Researcher: The target is Regulation of enolase protein 1 from Hyphomicrobiales, of the concanavalin A-like superfamily, possibly just one domain of it.

Target sequence: MTIDLHGLEEAEWLNEPPFWQRTPAGLVLETGERTDFWRGTYYGFDHRDGHFLGASVTDDFCATVTFEADYSVLYDQAGLMLRRDDETWVKAGIELTDGAAHFSVVVTRGGRSDWSAVRVPAVAGPQSIRLTRVRDAVLVHFLAAPGQWRFLRLADFSTDGALRVGPMACSPQRAGLKVRFLSFVLTPPAADPLHDPAGEGGVTA

The starting design is a 74-residue minibinder: GSLDLSGYSPQTLAYMVDNAVYRPEYVSDDTKEALREVVKNDELKEEIKAELEKQYQEEVDIEEIYDRLREALQ

Where does it sit?

Modeller: On a site made mostly of loops. The target offers an aromatic patch of Tyr42, Tyr43, Phe45 and Tyr75, exposed backbone at Gly44 and Asp46, and the polar side chains of Arg34, His47, Asp49 and Gln173. Every structure and binding effect here is computed, not measured. Each mutant is compared with the reference, the best design so far.

Researcher: Does Y26S, in the loop after the binder's first helix, tend to improve or spoil binding?

Modeller: It tends to improve predicted binding, so this mutant becomes the reference. Tyr26 makes a backbone-to-backbone hydrogen bond with target Asp46. Serine keeps it and adds another from its hydroxyl to that backbone, which suggests that a short polar side chain suits this spot.

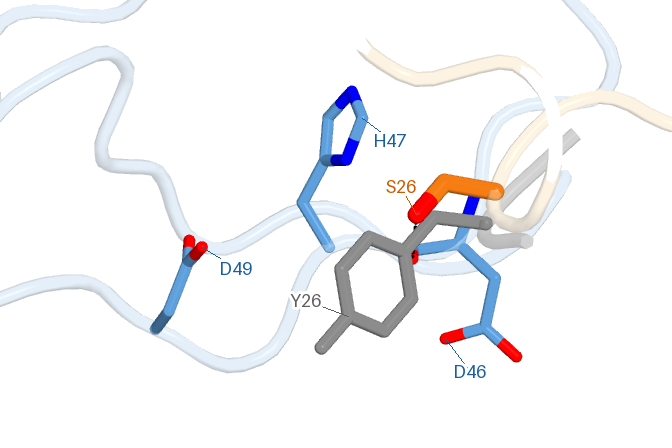
Y26S near target Asp46, His47 and Asp49, with the old side chain gray, the new one orange and target residues blue. Each close-up shows one of several predicted models, with close polar atoms joined by dashes; some don't hold up in repeat predictions, and the text doesn't count them.

Researcher: Is D18Y, in the first helix, a favourable change?

Modeller: No, it is predicted to be unfavourable. Binder Asp18 forms a salt bridge with target Arg34. Tyrosine hydrogen-bonds to Arg34 and the backbone of target Gln173, but these neutral bonds may not repay the lost charge pair. Binder Arg23 also loses its hydrogen bond to target His47.

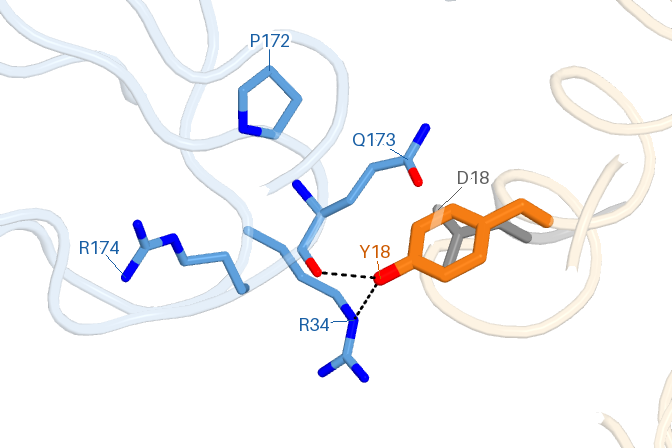
D18Y near target Arg34 and Gln173.

Researcher: T12P+D18Y: good idea or bad idea?

Modeller: Bad idea; modelled binding drops. In the first helix, Pro12 rests against target Tyr42, which threonine only grazes, while Tyr18 again gives up the salt bridge. Proline doesn't rescue D18Y, though its own effect is unknown.

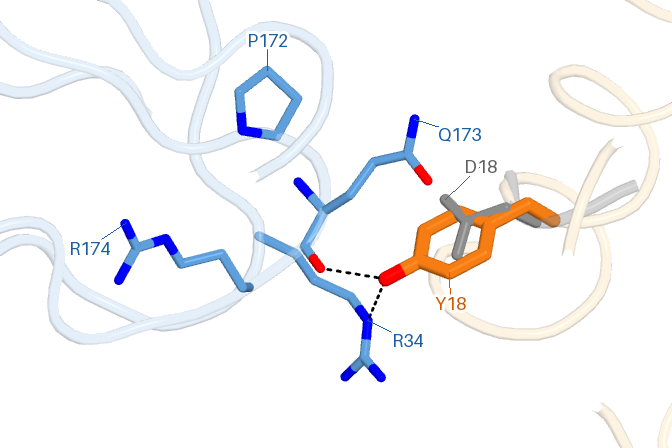
D18Y, from T12P+D18Y, near target Arg34 and Gln173.

Researcher: Does N19M, also in the first helix, improve affinity?

Modeller: No, predicted affinity drops. Binder Asn19 lies against target Phe45 and hydrogen-bonds to His47. Methionine touches both, plus target Pro172, but loses the bond. The added nonpolar contact apparently brings no net gain.

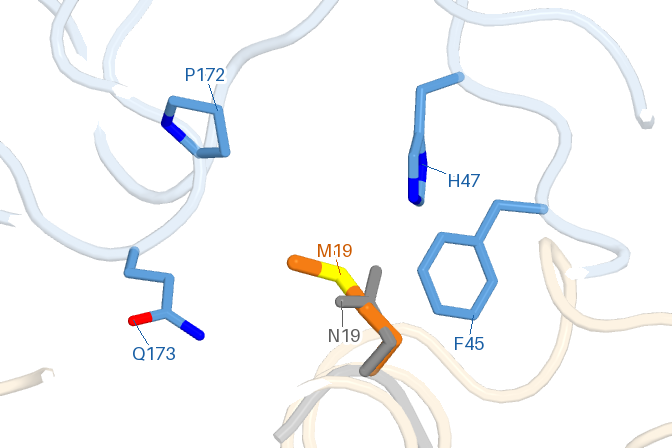
N19M near target Phe45, His47 and Pro172.

Researcher: Does the loop change V27A make this a better binder?

Modeller: No, a worse one in the predictions. Both side chains contact target Phe45, but alanine probably covers less of the ring. Binder Ser26 also loses its side-chain hydrogen bond to target Asp46.

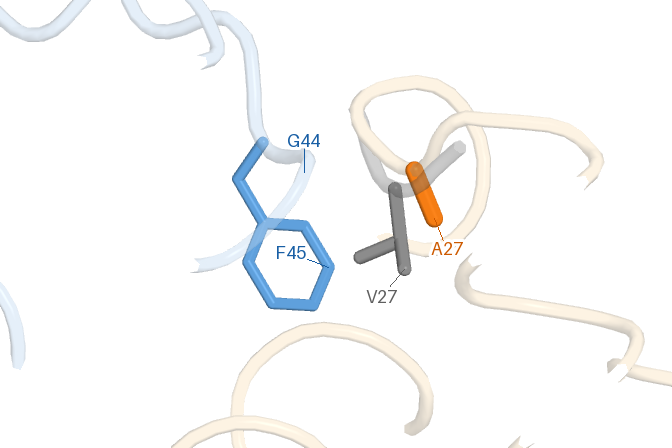
V27A near target Gly44 and Phe45.

Researcher: Does Y15E, in the first helix, tend to improve or spoil binding?

Modeller: It seems to do neither, as computed, so the reference keeps Tyr15. That ring nestles among target Tyr43, Phe45, Tyr75 and Gln173. Glutamate leaves Phe45 and Gln173, but hydrogen-bonds to both tyrosines and touches target Leu74, plausibly an even trade.

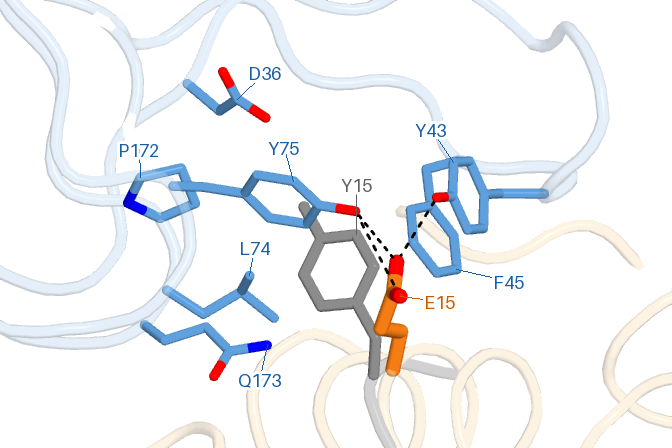
Y15E near target Tyr43, Phe45, Leu74 and Tyr75.

Researcher: Is Y8N+D18E favourable?

Modeller: No, the prediction is unfavourable. In the binder's opening loop, Asn8 hydrogen-bonds to target Tyr42, which Tyr8 hardly reaches. Glu18 keeps the salt bridge and adds a hydrogen bond to target Gln173. These gains don't explain the drop. Binder Ser26 loses its side-chain bond, which may matter, but neither change can be blamed individually.

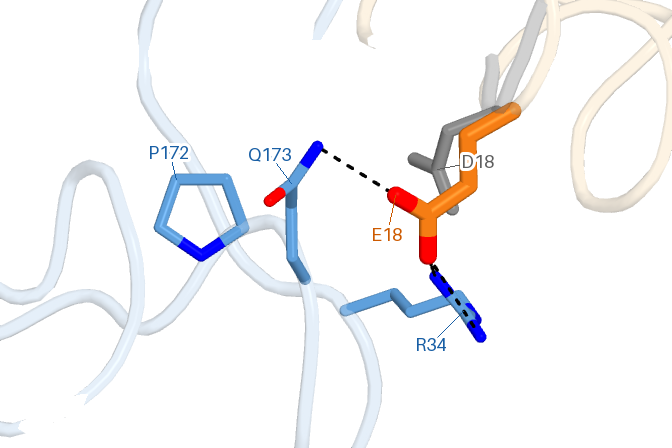
D18E near target Arg34, Pro172 and Gln173.

Researcher: M16Y+Q55I, in the first and third helices: good idea or bad?

Modeller: Neither, really. Predicted binding holds steady, and the reference stays. Tyr16 covers target Tyr43 and Phe45 as methionine does. Ile55 gives up glutamine's hydrogen bonds to target Gln173 and the Leu74 backbone, and simply leans on Gln173. Either those bonds matter little or the changes offset each other.

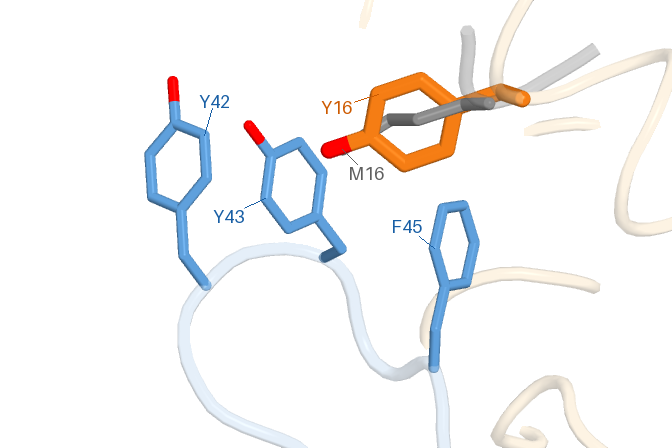
M16Y near target Tyr42, Tyr43 and Phe45.

Researcher: Does Y15H+S26R improve affinity?

Modeller: No, computed affinity drops sharply. His15 keeps tyrosine's aromatic partners and hydrogen-bonds to target Gln173. Arg26 loses serine's side-chain bond, presses against target Asp46 and His47, and brings its positive charge near target Arg48. Binder Arg23 also loses some contact with target Arg34 and His47. Crowding and repulsion are plausible causes, though His15 may contribute.

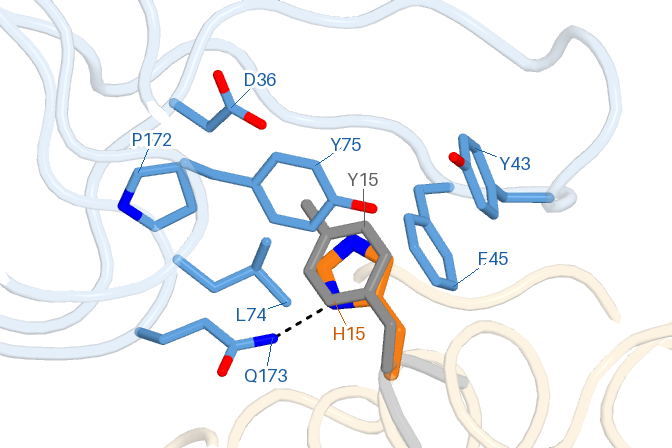
Y15H near target Tyr43, Phe45, Tyr75 and Gln173.

Researcher: Does S26M+V27M make a better binder?

Modeller: No, it is predicted to make a far worse one. Met26 swaps serine's side-chain bond for packing against target Asp46 and His47, while Met27 contacts target Phe45 as valine does. Binder Arg23 again stops packing against target Arg34. No charge is added, so bulk in this loop may be enough to hurt, at either position or both.

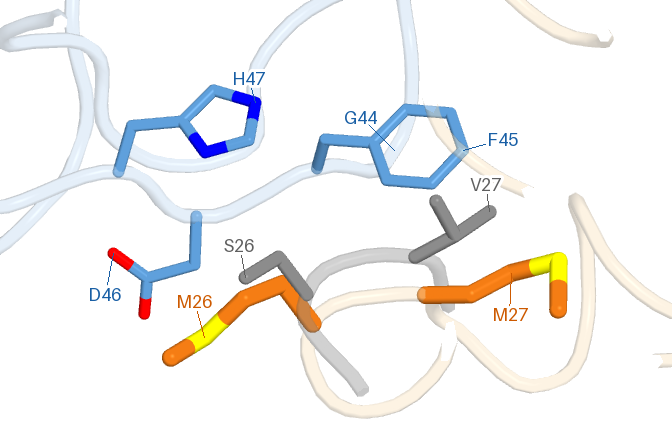
S26M+V27M near target Phe45, Asp46 and His47.

Researcher: Does R23K+Y56L tend to improve or spoil binding?

Modeller: It tends to improve modelled binding, and both changes join Y26S in the reference. In the loop, Lys23 does what arginine does: it hydrogen-bonds to target His47 and the Arg34 backbone, and pairs with Asp49. In the third helix, Leu56 replaces tyrosine against target Gln173, and neighbouring binder Gln57 gains contact with target Val73. The smaller side chains may settle better, but the contacts don't reveal which change helps.

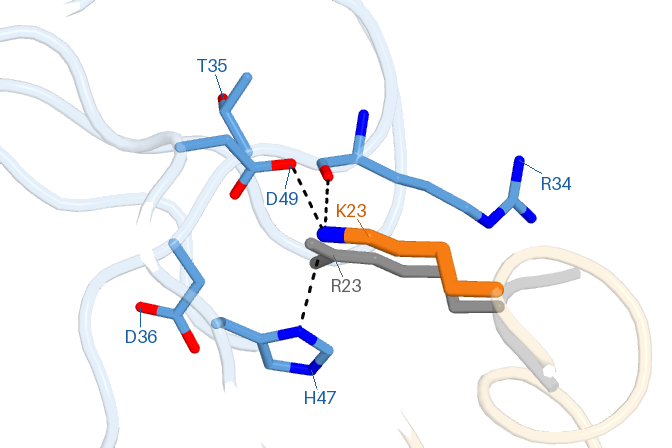
R23K near target Arg34, His47 and Asp49.

Researcher: Is D18Y+L56K favourable on this reference?

Modeller: No, it is expected to be unfavourable. Tyr18 once more trades the salt bridge for neutral contacts. Lys56 only brushes target Gln173, where leucine sits snugly, and binder Gln57 loses target Val73. Both changes could contribute.

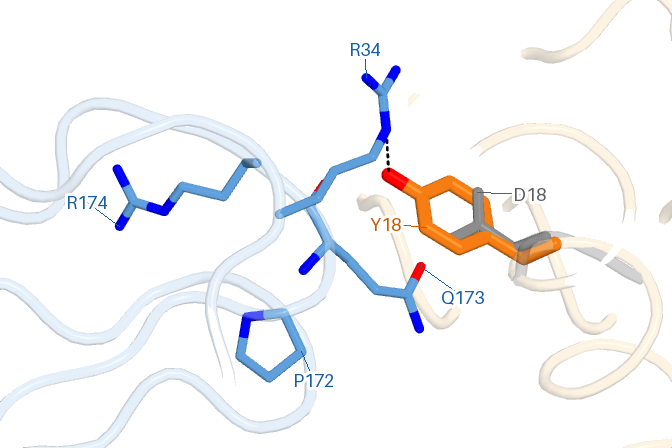
D18Y, from D18Y+L56K, near target Arg34 and Gln173.

Researcher: N19M on this reference: good idea or bad?

Modeller: Neither; predicted binding holds steady, and Asn19 stays. Methionine again keeps target Phase45 and loses the His47 hydrogen bond, but now lies against target Arg34. That may offset the loss, so the cost of this change seems to depend on the surrounding sequence.

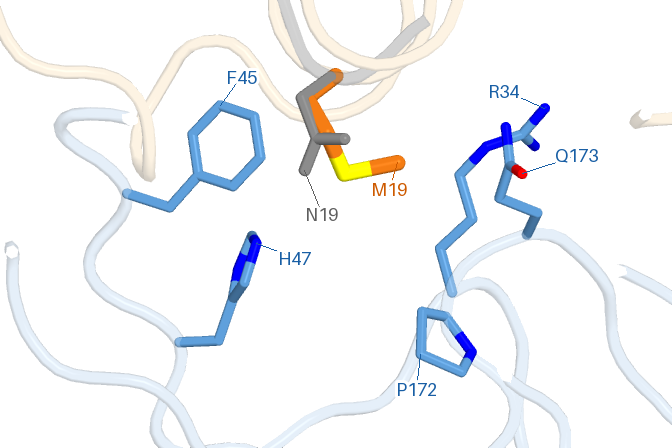
N19M near target Arg34, Phe45 and His47.

Researcher: Does Y8F improve affinity?

Modeller: No, computed affinity is steady, and the change is not kept. Either ring only skims target Tyr42, so the binder's hydroxyl probably contributes little.

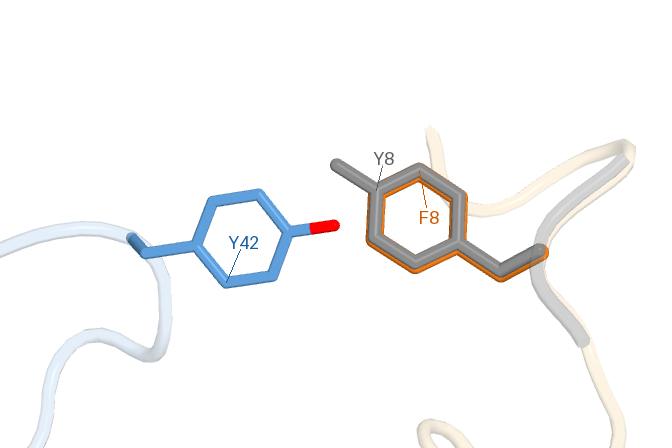
Y8F near target Tyr42.

Researcher: Does M16I make a better binder?

Modeller: No, it's about the same in the predictions, so Met16 stays. Isoleucine covers the same target rings, Tyr43 and Phe45, suggesting some freedom in hydrophobic shape. Binder Gln55 loses its backbone bond to target Leu74 at no evident cost.

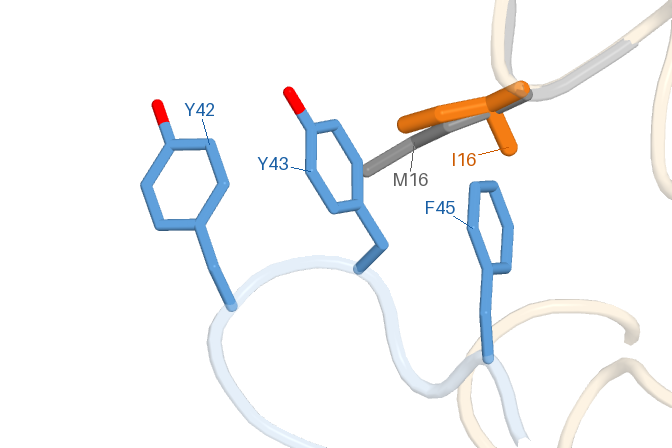
M16I near target Tyr42, Tyr43 and Phe45.

Researcher: Which design is best overall?

Modeller: Y26S+R23K+Y56L, which is predicted to bind far better than the start and has a confidently modelled interface.

Its sequence: GSLDLSGYSPQTLAYMVDNAVYKPESVSDDTKEALREVVKNDELKEEIKAELEKQLQEEVDIEEIYDRLREALQ

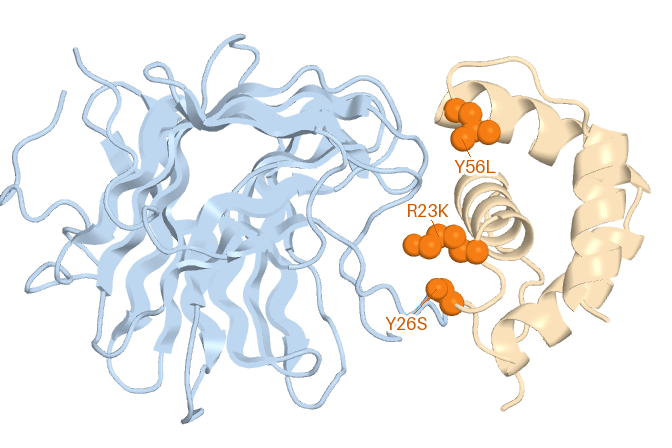
The final complex, with the target pale blue, the binder pale orange and the side chains of Y26S+R23K+Y56L as orange spheres.

Researcher: What does this target want from a binder?

Modeller: The predictions favour hydrophobic cover for target Tyr43 and Phe45, supplied by binder Tyr15, Met16 and Val27. Position 16 also accepts isoleucine, and 15 accepts a hydrogen-bonding glutamate, but 27 does better with valine than alanine.

Around that patch they favour matched polar groups on the binder: Asp18 for target Arg34, Asn19 for His47, and a positive residue at 23 for Asp49. Binder Ser26 and Ser28 hold the target backbone at Asp46 and Gly44, with a small hydrogen-bond donor preferred at 26. Binder Leu56, favoured together with Lys23, covers target Gln173.

They argue against tyrosine at 18 and offer no gain from methionine at 19. Above all, they discourage long side chains at 26: both of the steepest predicted losses carry one, although each comes with a second change.